# Fitting a minibinder to a bacterial DUF4440 protein

A tryptophan sits in a loop of our target, a bacterial DUF4440 domain-containing protein. Its broad ring shares the site with other aromatic side chains, polar backbone groups and charges of both signs. Every structure here is a model of the two proteins together, and every binding outcome is a prediction drawn from such models, not a measurement.

Target sequence: MTAPQSDRGTGEREQFLRWLEGTLHAAELALHDGDAEPRRALWSRQEPVSVLGAWRTAIGQEEVGALFTDLGRSFSECTSYSFELLAYDVVGDMAYTAGLEHTSTSVDGEPRTYTLRATQVYRREDGAWRVVHRHGDTVVVEPAATPVSPPEWAATTTGGGSA

Starting binder, 79 residues: DDDLDPNLTPAQRLRLRQRRQLNREQNARQREMLEQLRAELRRLEASGDSPAAEAAKELIRDMIHYMIIGFSPPPAVQQ

At the outset, the binder's first helix meets target residues including W55, T57 and D70, while its second lies against W55, S74 and the stretch from V107 to Y114. Each mutant is made from the working design, the best so far, and compared with it.

## 1. R31K, R38A, I69V and F71H

Problem: What happens when R31K, R38A, I69V and F71H arrive together?

Solution: Predicted affinity falls sharply, and we keep the starting design. The mutant cannot be placed reliably, so we reason from the old contacts. R31 and R38 form salt bridges with target D70 and D108, I69 rests against target Y114, and F71 grazes target A54. Alanine cannot form a salt bridge and valine has less reach, either of which may matter.

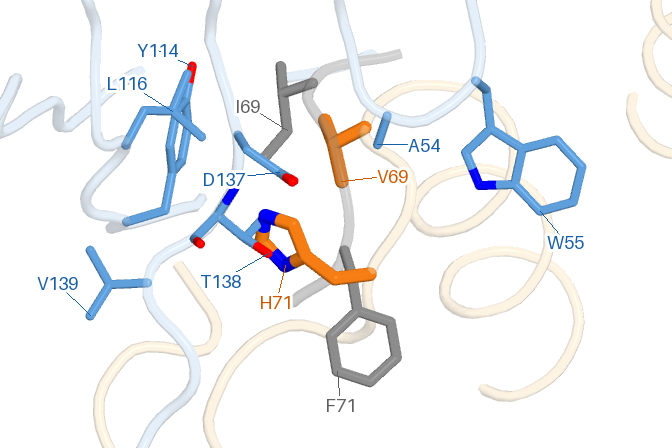
F71H and I69V are overlaid on the earlier pose near target A54 and Y114, with old side chains gray, new ones orange and target residues blue. The close-ups each come from a single predicted structure, whose polar contacts are dashed; the description keeps to bonds found in a majority of the models.

## 2. R24H

Problem: Does R24H, in the first helix, change anything?

Solution: Predicted binding is about the same, so R24 stays. Both side chains only skim target E63, suggesting a peripheral position. The binder shifts and brings R20 against target I59, without evident benefit.

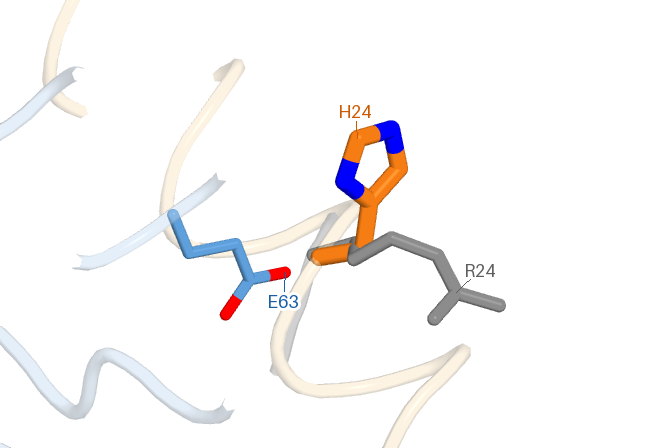
R24H is shown beside target E63.

## 3. E45K, L59K, M67L and Q78L

Problem: How does the binder fare with E45K, L59K, M67L and Q78L?

Solution: The predicted effect is negative, and the edits are dropped. As the binder moves, L67 sits more fully against target W55 than methionine does, and K45 brushes target E110. Positions 59 and 78 have no lasting partner before or after. These contacts do not explain the loss.

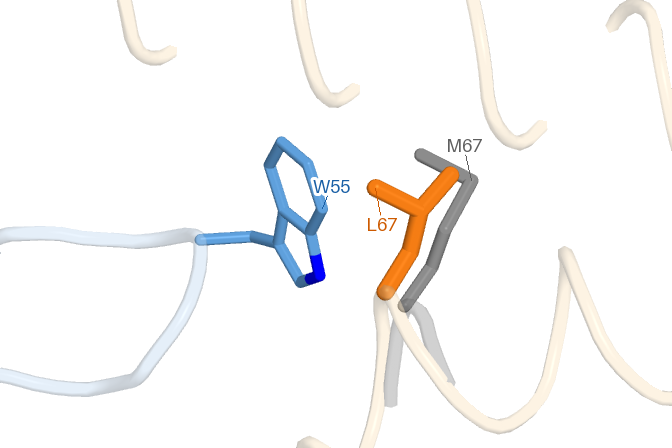
M67L is shown with target W55.

## 4. H65Y

Problem: What should we expect from H65Y in the second helix?

Solution: This edit is predicted to strengthen binding, and it enters the working design. Histidine lies against target R112 and Y114. Tyrosine keeps both and, with a shift of the binder, also reaches target V107. Its larger ring probably covers more nonpolar surface.

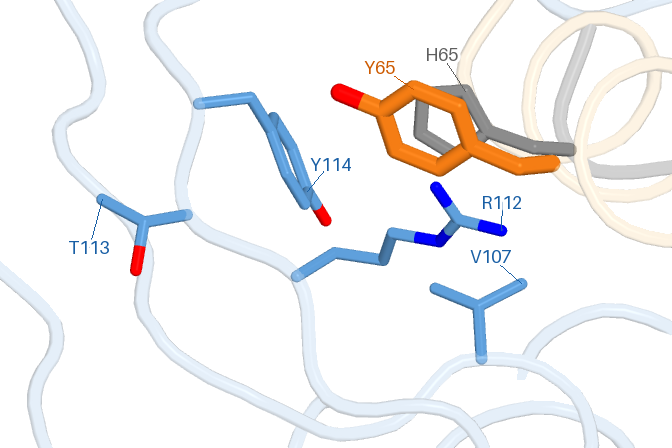
H65Y appears with target V107, R112 and Y114, the old binder overlaid on the new pose.

## 5. N23G, R31E, L37S and L59V

Problem: Where do N23G, R31E, L37S and L59V take us?

Solution: Predicted binding is weaker, so none is kept. Glycine gives up N23's hydrogen bonds to target T57 and E63. E31 loses arginine's contact with target W55 and faces target D70 with a like charge instead of a salt bridge. The two leucines' contacts with target W153 and V148 also vanish. A new bridge from binder E35 to target R73 apparently cannot compensate.

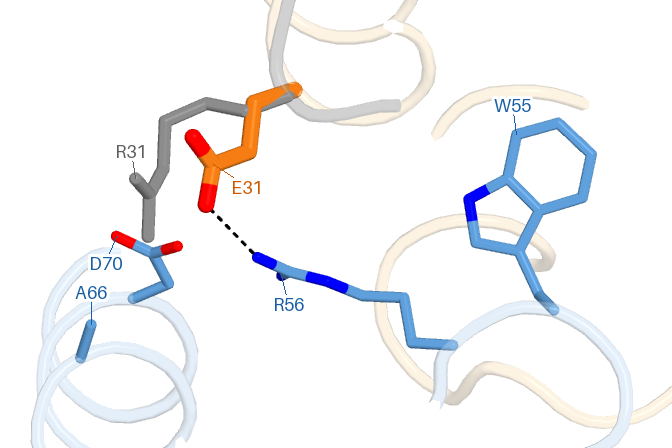
R31E is shown among target W55, R56 and D70.

## 6. R19Q, R31D, I68V and F71M

Problem: And what of R19Q, R31D, I68V and F71M?

Solution: Predicted affinity rises, and all four edits carry forward. D31 also sits near target D70, but unlike E31 it forms a salt bridge with target R56. In the binder's loop, M71 retains contact with target L116 and T138 and adds a hydrogen bond from its backbone to target W55. V68 keeps target S74 and V107 but leaves F75, while position 19 remains unengaged. The new polar links may help, though no edit is isolated.

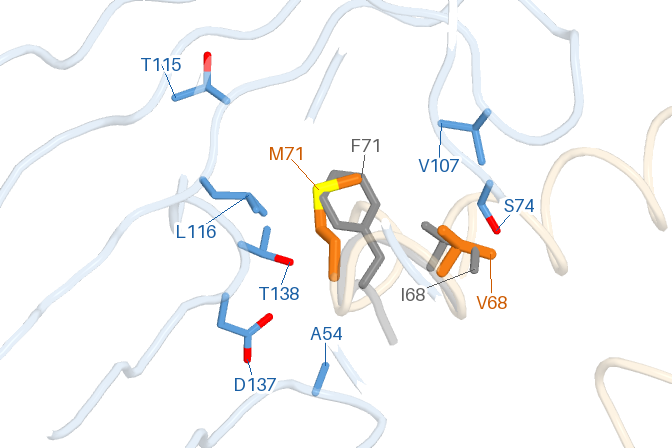
F71M and I68V are shown with target S74, V107, L116 and T138.

## 7. N23D

Problem: What does N23D do on its own?

Solution: Predicted affinity holds roughly level, and N23 stays. Aspartate still leans on target T57 but loses the hydrogen bond to its backbone, while binder R20 gains contact with target I59. That bond seems either dispensable or compensated.

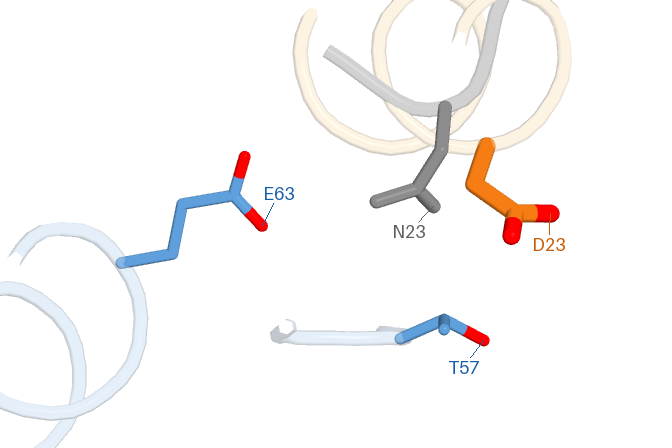
N23D is shown near target T57 and E63.

## 8. R61H, I64H and M67I

Problem: How does the second helix take R61H, I64H and M67I?

Solution: The predicted effect is strongly negative, and the working design stands. H61 hydrogen-bonds to target E110 but lacks arginine's salt bridge there and its backbone bond to target R112. H64 bonds to target D70 and D108, while binder R38 loses its hold on target S74 and D108. I67 keeps contact with target W55. Perhaps the new hydrogen bonds are poor payment for the lost charge pairs.

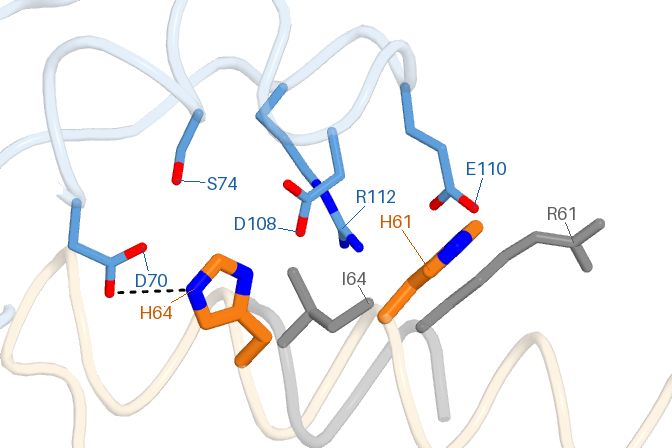
R61H and I64H are shown with target D70, D108, E110 and R112.

## 9. N23D, Q30S and S72K

Problem: What if N23D comes with Q30S and S72K?

Solution: Predicted binding is stronger, and we adopt all three. The small S30 keeps contact with target W55 and adds a hydrogen bond to its backbone. K72 gives up serine's bonds to target D137, D23 stays against target T57, and binder V68 regains target F75. Since N23D alone is neutral, the gain probably involves the other edits, whose shares we cannot separate.

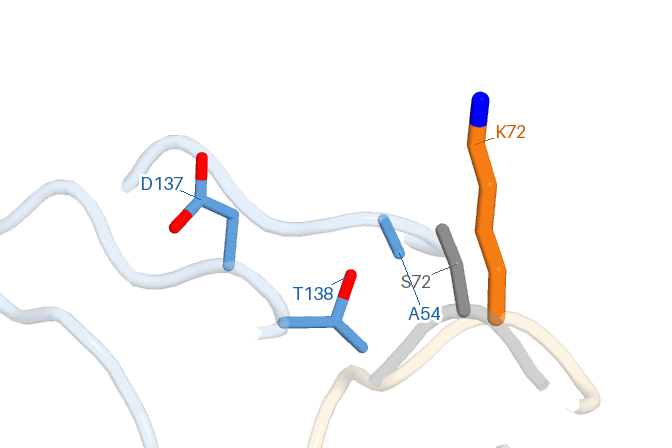
S72K is shown with target A54, D137 and T138.

## 10. M67L

Problem: What happens with M67L by itself?

Solution: Predicted binding is essentially unchanged, and methionine remains. Leucine makes only glancing contact with target W55, and binder S30 loses its backbone bond there, but binder D31, L34 and V68 move in to meet the tryptophan. Gains and losses appear to cancel.

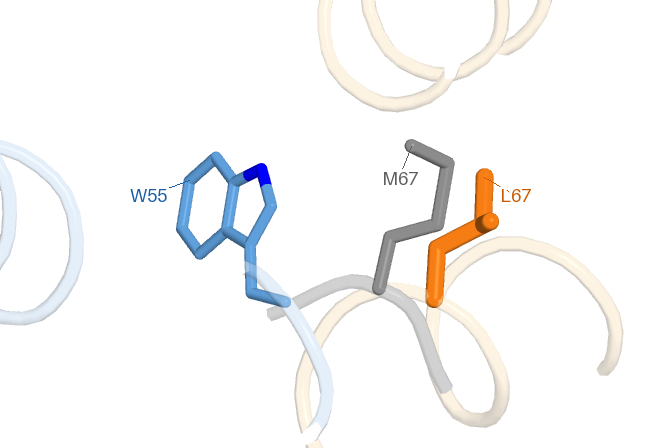
M67L is shown beside target W55.

## 11. R24G, R38H and K72S

Problem: Which way do R24G, R38H and K72S move the prediction?

Solution: They are predicted to weaken binding greatly and are discarded. No dependable arrangement emerges. R24 and K72 have only faint contacts to lose, whereas R38 pairs with target D108. A shorter, mostly neutral histidine may break that pair, and glycine may loosen the first helix.

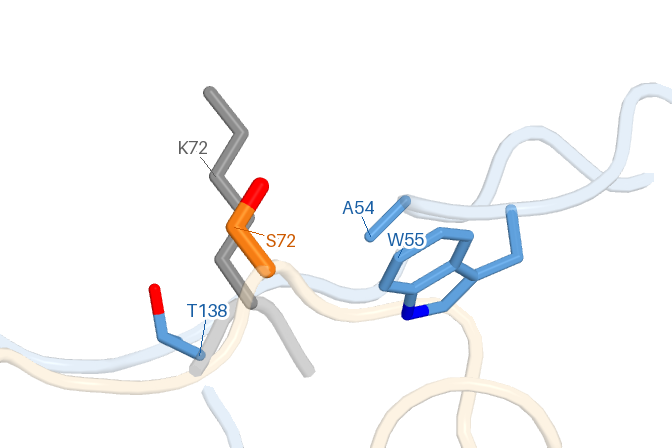
K72S is overlaid on the earlier pose near target A54, W55 and T138.

## 12. I64H, Y66L, I69Y and K72F

Problem: What follows from I64H, Y66L, I69Y and K72F?

Solution: Predicted affinity falls steeply, so we keep none. The mutant's placement is too uncertain to read. In the working design, I64 touches target D108 and I69 nestles against target F75 and Y114, while Y66 and K72 hardly engage. Replacing the isoleucines with polar rings could spoil that fit.

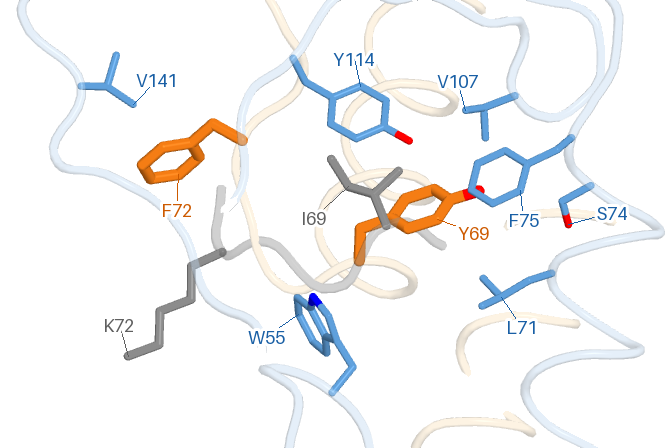
I69Y and K72F are overlaid on the earlier pose near target W55, F75 and Y114.

## 13. I69L

Problem: Can the target tell isomers apart in I69L?

Solution: Predicted binding is weaker, and I69 stays. Leucine still meets target F75 and Y114, but the binder shifts, and V68 loses target F75 even as G70 gains a backbone bond with target A54. Isoleucine's branching probably seats this end of the helix better.

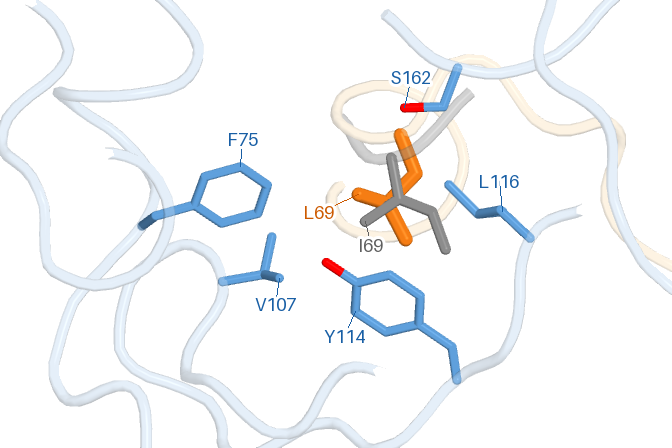
I69L is shown among target F75, V107 and Y114.

## 14. S30M, I64R and I69L

Problem: What if S30M and I64R accompany I69L?

Solution: The predicted effect is severely negative, and the mutant is set aside. Its model offers no trustworthy contacts. Methionine cannot reproduce S30's hydrogen bond to target W55, and any attraction between R64 and target D108 fails to rescue the design. The loss exceeds that of I69L alone, implicating one or both companions.

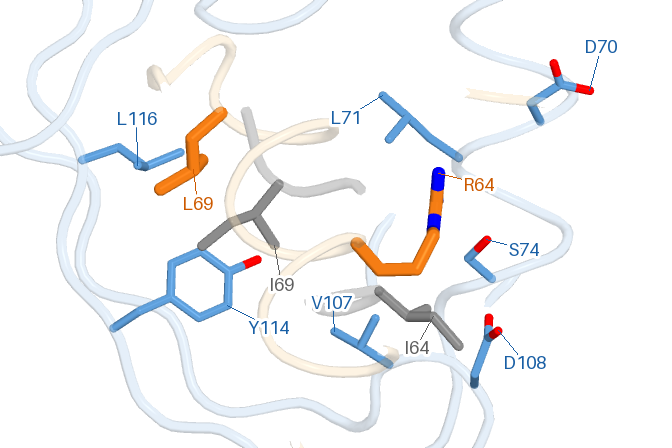
I69L and I64R are overlaid on the earlier pose near target V107, D108 and Y114.

## 15. N27E, I64L, V68I and K72R

Problem: How do N27E, I64L, V68I and K72R compare with the working design?

Solution: Predicted binding is much weaker, and nothing carries forward. L64 leaves target D108, I68 loses target F75, and E27 loses target R56. Binder S30's bond to target W55 and D31's bridge to target R56 disappear too. R72 gains a backbone bond to target T138, but the wider rearrangement seems to outweigh it.

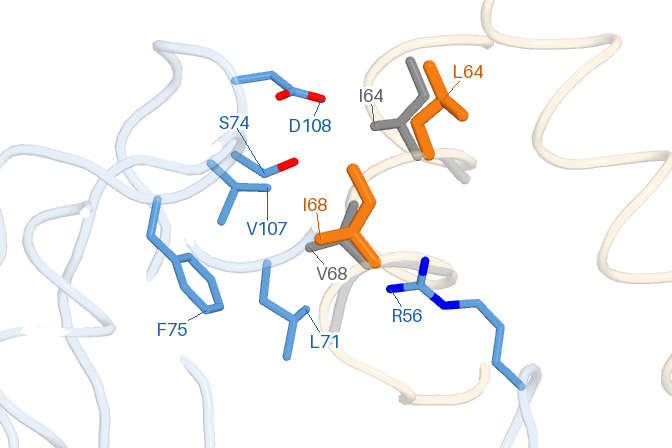
V68I and I64L are shown with target R56, S74, F75 and D108.

## 16. R29M, Q36A, M63L and I69L

Problem: What do R29M, Q36A, M63L and I69L produce?

Solution: Predicted affinity falls, leaving the working design in place. Positions 29 and 36 stay clear of the interface, and L63 loses methionine's contact with target W55. Binder V68 again parts from target F75, as with I69L alone, so that edit may account for much of the decline.

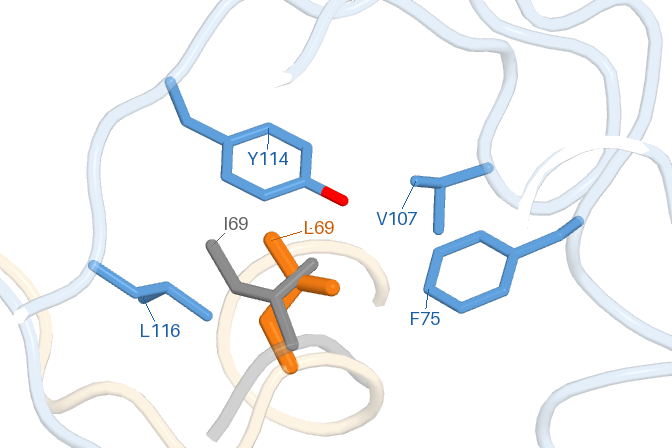
I69L is shown with target F75, Y114 and L116.

## 17. S30E

Problem: How does S30E suit the first helix?

Solution: It is predicted to weaken binding, so serine stays. Glutamate still touches target W55 but loses the hydrogen bond to its backbone, probably because a carboxylate cannot donate one as a hydroxyl can. A new backbone bond from binder Y66 to that tryptophan does not appear to make up the difference.

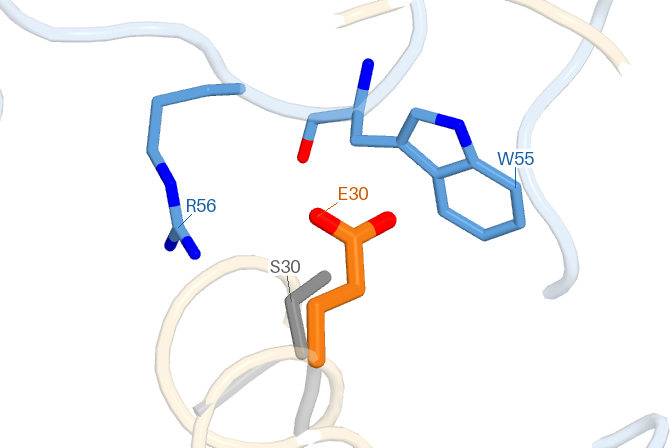
S30E appears with target W55 and R56, the old binder overlaid on the new pose.

## 18. D23N, N27F, Y65W and V68L

Problem: What comes of D23N, N27F, Y65W and V68L?

Solution: Predicted affinity falls a long way, and the edits are rejected. N23 recovers hydrogen bonds to target T57 and E63, and W65 keeps tyrosine's partners. However, F27 loses asparagine's bond to the target T57 backbone, and L68 abandons target S74, F75 and V107 for D70. Binder R38 also switches from target D108 to D70. The added bulk may displace the helices.

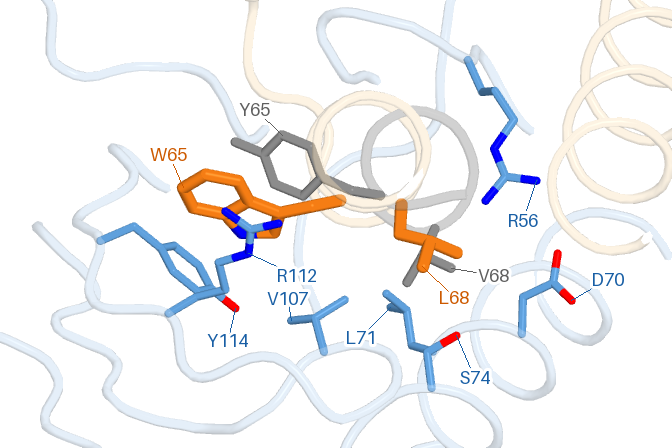
V68L and Y65W are shown with target D70, V107, R112 and Y114.

## What this target wants

The best design is mutant 9, with far stronger predicted binding than the start. It carries R19Q, N23D, Q30S, R31D, H65Y, I68V, F71M and S72K.

Final sequence: DDDLDPNLTPAQRLRLRQQRQLDREQNARSDEMLEQLRAELRRLEASGDSPAAEAAKELIRDMIYYMVIGMKPPPAVQQ

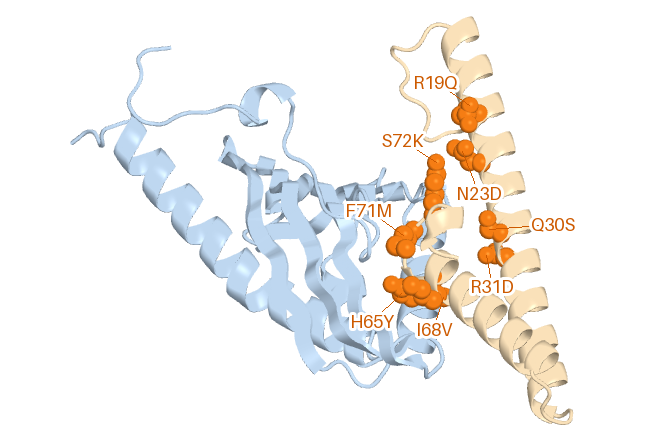
The final complex is shown with the target pale blue, the binder pale orange and side chains that differ from the start as orange spheres.

Along the binder's first helix, the predictions favor compact polar side chains: N27 and S30 to hydrogen-bond with the target backbone at T57 and W55, and D31 to pair with target R56. Flexible, nonpolar M63 and M67 rest against the tryptophan, and M71 bonds to it through its backbone.

Against the target's F75, V107 and Y114 patch, they favor an aromatic Y65 and the branched V68 and I69. Nearby, binder R38, R61 and D62 supply opposite charges for target D108, E110 and R112. Single edits support Y65, I69 and S30, while the other preferences rest on contacts and combined edits.

The predictions argue against leucine at binder position 69 and glutamate at 30. More tentatively, they discourage replacing R38 or I64, since every such mutant fares far worse, although always in the company of other edits.